# Fitting a minibinder to HolC, mutation by mutation

Our target is the chi subunit of DNA polymerase III, a HolC family protein from Francisellaceae. The sequence we have may represent one domain of it.

Here is the target: MKVSFRILNSNIDEELMNYITDFVVKGYSPEKRVAILADKTLAKHIDEKLWKDGEDIFIPHFCAINSTEYDKYPNVPVFITDNMFLVLDHDLLINITNLPVNIAKKAPKEIIEIVDQKENRLAVSRKKYVYYKQLGIQPKHEKG

And here is our starting minibinder, 64 residues long: MSEIEKFIEEFYKKLSKELGSEKQAELFETFVKGTFKFLLELGDPQVVSDFLNKQYERIKEKFQ

Folding the sequences together gives this model.
Amino acid sequence: MKVSFRILNSNIDEELMNYITDFVVKGYSPEKRVAILADKTLAKHIDEKLWKDGEDIFIPHFCAINSTEYDKYPNVPVFITDNMFLVLDHDLLINITNLPVNIAKKAPKEIIEIVDQKENRLAVSRKKYVYYKQLGIQPKHEKG
Amino acid sequence: MSEIEKFIEEFYKKLSKELGSEKQAELFETFVKGTFKFLLELGDPQVVSDFLNKQYERIKEKFQ
């Protein structure tokens, strides 16, 4: 199981959203299940951006942020949610929340922690790194 | 060809014809082709139709 941190050079939310959507579209494969874990506001923004920015390609995705949505499309290739209990069975999990992913019982194949230059995200990223280290994982740092 | 496969083929072509422009229809058909494995895995015509109707509506919104 792999964990990596991608550290962006910007503190602007729009650039964070551009990075995430570009990353997901560029890596899209119908054989790969990807989850994006984000708070409700960011999750909705990512969902809208994936619809708007892909003029030539609509990737299959679904955003679930309430109880009536969480189980609606269980195998959608790109799943966007605020519910951390629903993102542990994916090939790739992209985390942009302020909490590490609780992987004590089950884990995705790979976790990418996205961090930008907002102070709260930087501070939280250090706590996330310690958490994964304490589980015996050696996180990698990669350019954004 | 399975029953769900026939349903998907017939249903998406129906929706594609109802779109108002060739660009919208082309985008919708590209989406369906790219997601066909996922649509088959849903397995249920009502679940498939709900998903495809939502994608259809979003394509209409994007190009208005």

The site is mostly loop. It takes in target Y28, P30 and E31, much of the stretch from G54 to P60, and K72, Y73, N75, V76 and P77. Helical residues D47, E48 and W51 and strand residues H61 and F62 complete it.

Every structure here is computed, and every verdict on binding comes from a prediction about the interface rather than a measurement. The starting design, which cannot be placed reliably on the target, is our first running best.

## 1. F31K/G34I

Due to F31K/G34I, the predicted interaction is undermined. In the binder's second helix, an aromatic ring becomes a charged chain and a glycine gains a branched side chain. Neither design docks convincingly, so contacts cannot explain the loss. We keep the start.

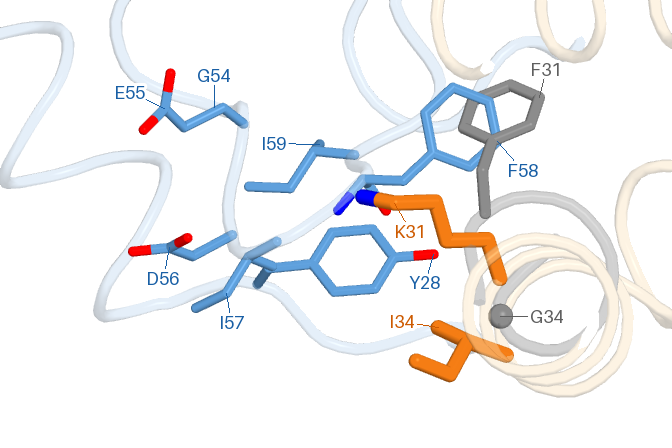
F31K/G34I with target Y28 and G54 through I59, showing old side chains in gray, new ones in orange and target residues in blue. Here and below, any dashes link polar atoms that lie close in one sampled model; only those that persist from model to model count as bonds in the text.

## 2. F31K/R58Q

Here's my read on F31K/R58Q: probably a loss in predicted affinity. The same lysine now comes with the removal of a positive charge from the binder's third helix. F31K is common to both losses, but it has company each time and the placement is uncertain, so I cannot pin the blame on it.

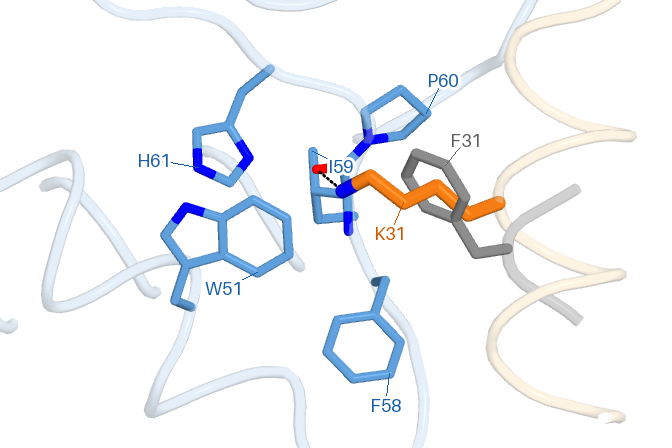
F31K with target W51, F58, I59, P60 and H61.

## 3. F51Y

We examine binding for F51Y, and the computed result is parity with the running best. The mutation adds a hydroxyl to a ring in the binder's third helix. It could form a hydrogen bond, but without a settled pose we cannot identify a partner. The start stays.

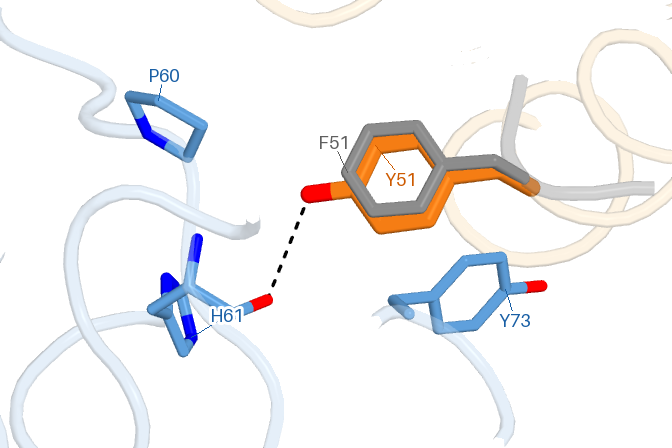
F51Y with target P60, H61 and Y73.

## 4. L27F/F51I

Against the running best, L27F/F51I is predicted to leave us with a poorer binder. The second helix gains a ring and the third loses one. Both positions stay hydrophobic, so shape may matter, though there are no dependable contacts to check that against.

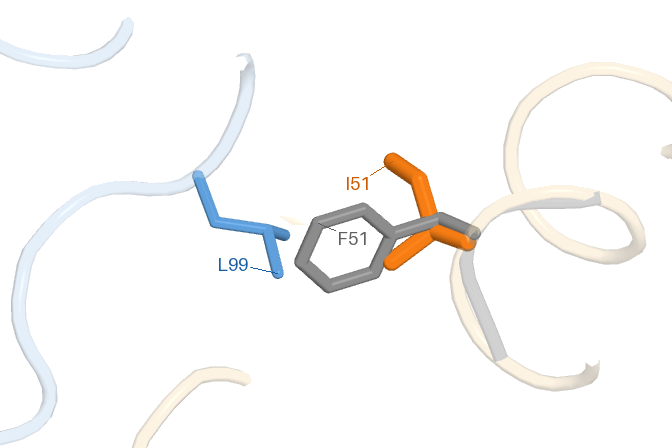
F51I with target L99, the old binder overlaid on the new pose.

## 5. K23N/R58V

With K23N/R58V, the modelled interaction is weakened. Each of these two binder helices gives up a long, positively charged side chain. That might matter at a site with several acidic residues, but the docking remains too uncertain to say. We drop the pair.

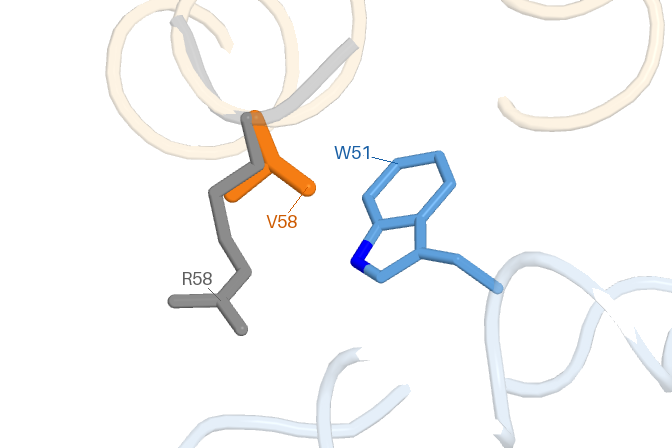
R58V with target W51, the old binder overlaid on the new pose.

## 6. T35I/K62R

My read on T35I/K62R: probably no real difference in computed affinity. Binder position 35, in the second helix, becomes more hydrophobic, while position 62, in the third, keeps its charge. No clear binding mode emerges, and neither mutation is kept.

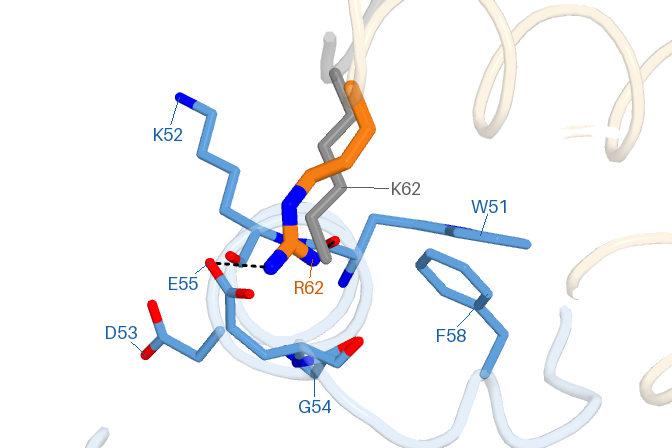
K62R with target W51 through E55, and F58.

## 7. K37P/Q55M

For K37P/Q55M, predicted binding comes out level with the running best. Proline tends to disrupt a helix, here the binder's second, and methionine replaces a polar amide in the third. A tie between two poorly placed designs says little about whether proline is tolerated. We stay with the start.

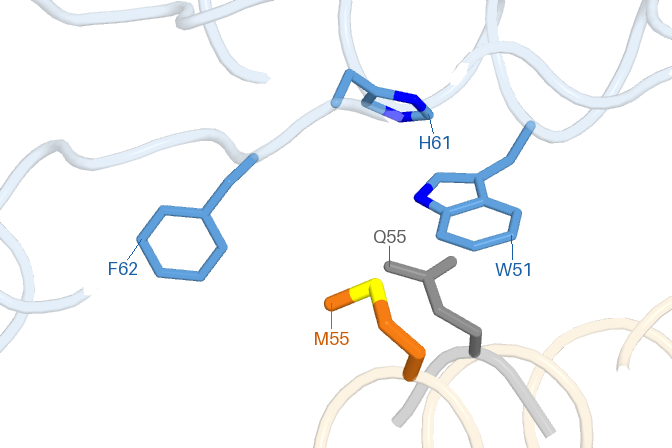
Q55M with target W51, H61 and F62.

## 8. L42F/I59L

Against the running best, L42F/I59L is predicted to leave binding about the same. These swaps reshape hydrophobic side chains in the binder's second and third helices. The mutant still has no trustworthy position on the target, and we set it aside.

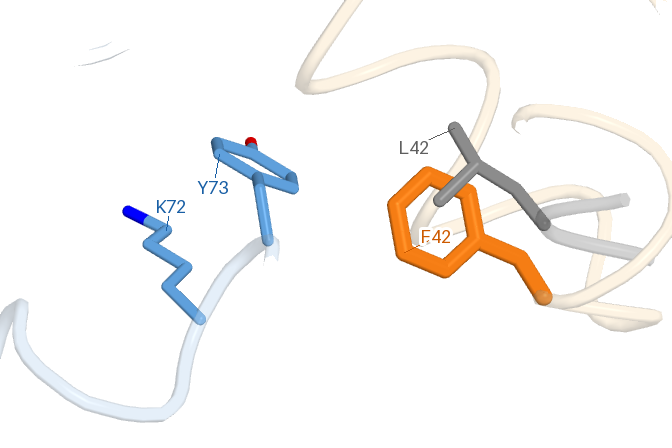
L42F with target K72 and Y73.

## 9. K23R/T35A

Due to K23R/T35A, the predicted interaction is reinforced, and we now have a pose we can read. Both mutations sit in the binder's second helix. R23 forms a salt bridge with target D56, and A35 rests against target P60.

Arginine offers a broad, charged tip to a carboxylate. Alanine favors helices and is small enough to let one approach a proline ring closely. Either could account for the gain, so we carry both into the new running best.

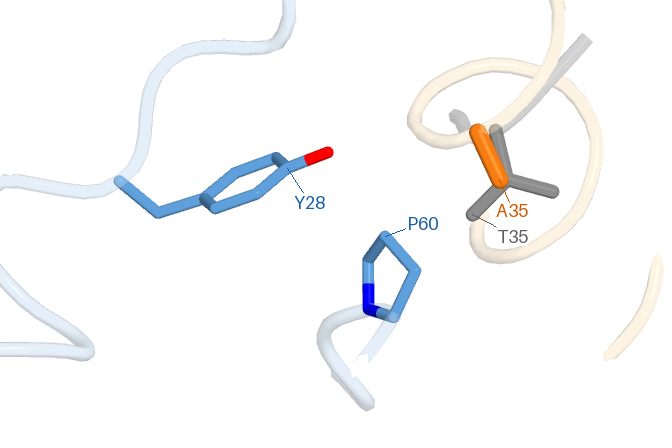
T35A with target Y28 and P60.

## 10. F31W/K62E

Here's my read on F31W/K62E: probably a loss in modelled affinity. In the running best, binder F31 nestles against target F58, I59 and P60, and binder K62 also leans on target F58. In the mutant, the pose becomes uncertain again. Tryptophan may be too bulky, or glutamate may be repelled by the target's acidic loop. We keep neither.

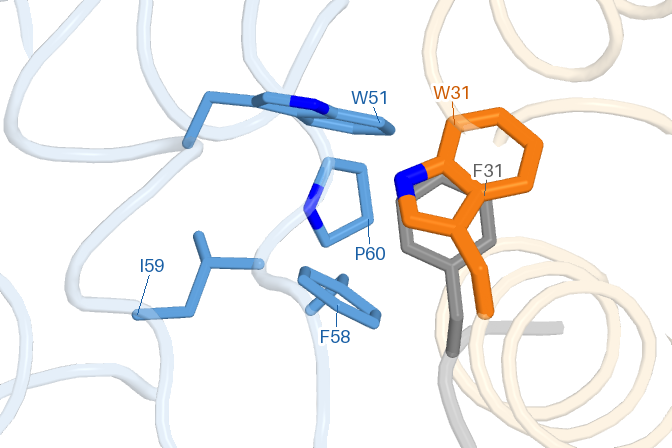
F31W with target W51, F58, I59 and P60.

## 11. F38L/D50L

We examine F38L/D50L, and the computed result is a large loss relative to the running best. Binder F38, in the second helix, lies against target Y73, N75, V76 and P77, whereas binder D50, in the third, makes no consistent contact. The mutant no longer docks reliably.

I suspect leucine cannot cover that patch as a broad ring does, although the new hydrophobic residue at position 50 could contribute too.

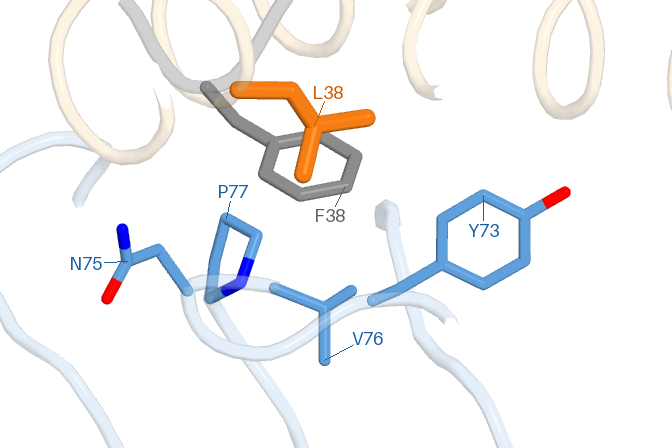
F38L with target Y73, N75, V76 and P77, the mutant overlaid on the earlier design's pose.

## 12. K54Y

Against the running best, K54Y is predicted to give us a better binder. The old lysine, in the binder's third helix, has no lasting contact with the target. The tyrosine packs against target W51. Further along, binder K62 gains a hydrogen bond to the backbone of that tryptophan and a contact with target E55.

This mutation comes alone, so it earns the credit. Plausibly, ring meeting ring helps seat the helix. K54Y joins K23R/T35A in the running best.

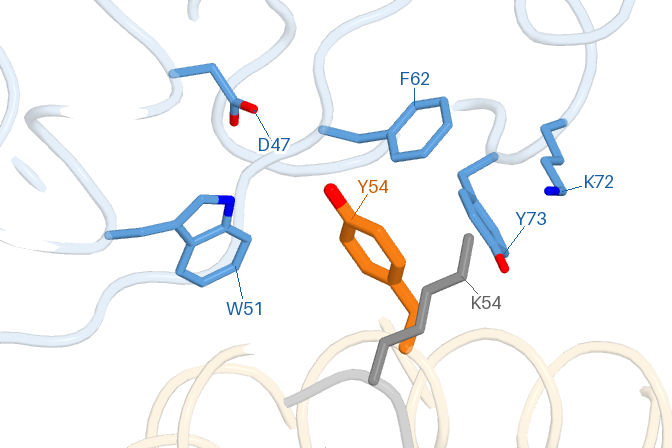
K54Y with target D47, W51, F62, K72 and Y73.

## 13. F38Q/V47F

With F38Q/V47F, the predicted interaction is severely undermined, and the pose loses its definition. Glutamine puts a polar amide where binder F38 covers target Y73 and N75 through P77. Phenylalanine adds bulk where binder V47 already meets target Y73.

Both mutants that remove the F38 ring fare badly, which suggests that it anchors the interface. Here, though, crowding at position 47 is another possible cause. The running best stands.

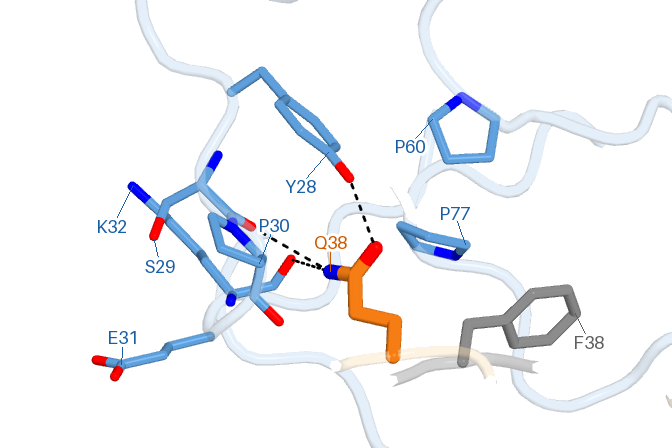
F38Q with target Y28 through K32, P60 and P77.

## 14. Q55N/K62N

My read on Q55N/K62N: probably a large loss in computed affinity. Both side chains, in the binder's third helix, get shorter. Binder N55 still touches target W51, as the glutamine does. But binder K62 hydrogen-bonds to the backbone of target W51, D53 and G54 and lies against E55, while N62 only grazes target W51 and K52.

Elsewhere, binder R23 loses its salt bridge to target D56, and binder L27 leaves target F58. New contacts, from binder R58 to target D47 and binder F63 to target W51, apparently fail to compensate. Lysine's reach and charge may be what is missing, and we drop the pair.

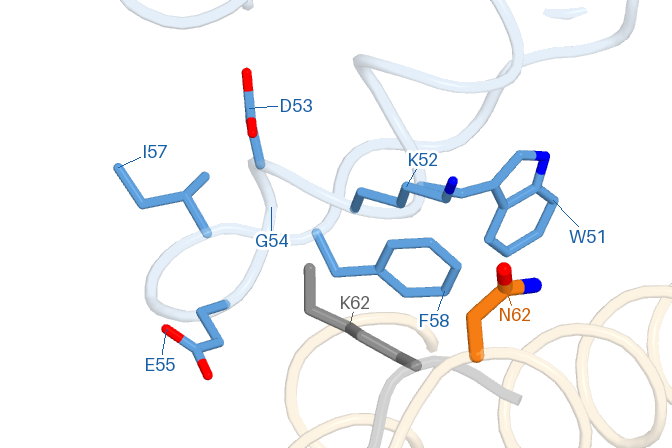
K62N with target W51 through E55, I57 and F58.

## 15. L27R/I59M

For L27R/I59M, predicted binding falls far below the running best. Binder L27 packs against target D56 and F58. Arginine keeps those contacts and adds a salt bridge to D56 and a hydrogen bond to the target's E55 backbone. Binder M59 touches target F58, just as the isoleucine does.

Locally, that looks attractive, and the local contacts do not explain the loss. But the third helix changes partners. Binder Q55, R58 and K62 gain contacts with target H61, D47 and W51, respectively. Meanwhile, binder Y54 leaves target W51, and binder K62 lets go of target G54 and E55. Perhaps that exchange costs more than it brings. We keep neither mutation.

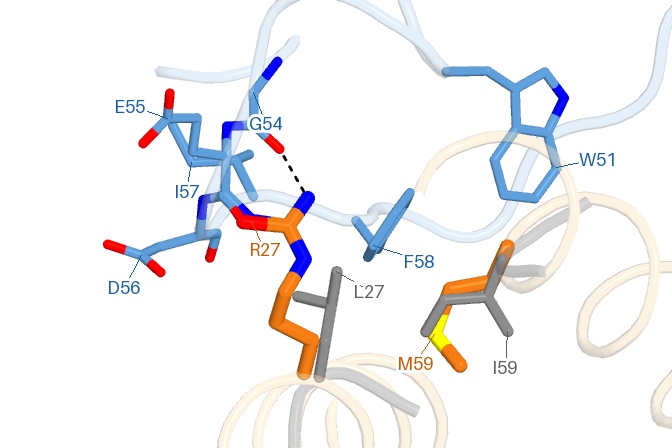
L27R/I59M with target W51 and G54 through F58.

## 16. F31K/F51Y

Against the running best, F31K/F51Y is predicted to give us a far better binder, in a shifted pose. Binder F31 packs on target F58, I59 and P60. Its replacement, K31, lies along target W51 and F58 and hydrogen-bonds to the W51 backbone. Lysine seems suited to this spot, with a hydrocarbon stem for the rings and a charged tip for the backbone.

Binder Y51 retains the old packing and backbone hydrogen bond with target Y73, gives up target V76, and adds a hydrogen bond to the target's H61 backbone.

With the shift, binder T30 reaches target D56 and I57, and binder A35 reaches target F58. Binder R23 trades target D56 for E55, binder L27 leaves target F58, and binder G34 loses its backbone hydrogen bond to target Y28.

Remember that, on the starting design, F31K appears in two losing pairs and F51Y alone makes no real difference. Their value seems to depend on each other or on the mutations already in place. We keep both.

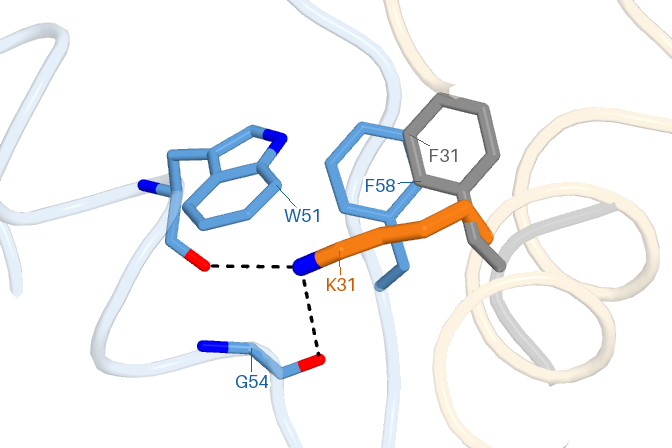
F31K with target W51, G54 and F58, the old binder overlaid on the new pose.

## What this target wants

The best design overall carries K23R/F31K/T35A/F51Y/K54Y. It has a confidently modelled interface and is predicted to bind far better than the start.

Its sequence is: MSEIEKFIEEFYKKLSKELGSERQAELFETKVKGAFKFLLELGDPQVVSDYLNYQYERIKEKFQ

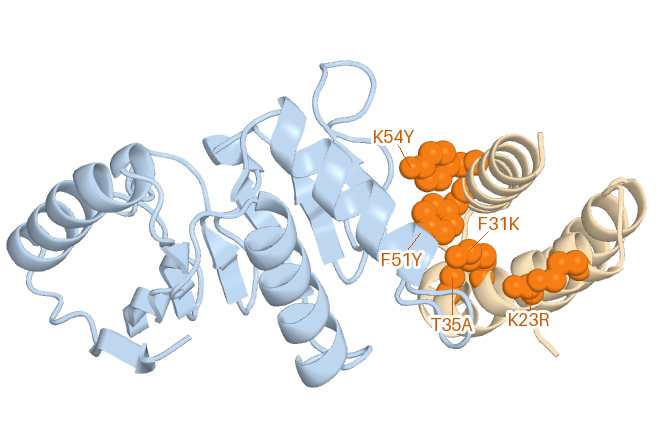
The final complex, with the target in pale blue, the binder in pale orange and side chains that differ from the start as orange spheres.

The predictions favor a binder that covers the target's rings. An aromatic side chain at binder position 38 spans target P60, Y73 and N75 through P77, with the compact binder V47 also against Y73. Binder Y51 adds hydrogen bonding to the target's H61 backbone, and binder Y54, in the final pose, lies against target F62. A small residue at binder position 35 fits against target F58 and P60.

Around target W51, the models favor long side chains that can both pack and make polar contacts. Binder K31 and Q55 hydrogen-bond to that residue, while binder R58, I59 and K62 pack against it. Positive charges meet the target's acids: binder R23 and K62 pair with target E55, R58 with target D47, and K37 with target E31.

The predictions argue against removing the ring at binder position 38, putting a short or acidic residue at 62, or placing tryptophan at 31 or arginine at 27, though each warning comes from paired mutations. They favor designs whose two contacting helices fit together on the target, and an extra salt bridge is no guarantee of that.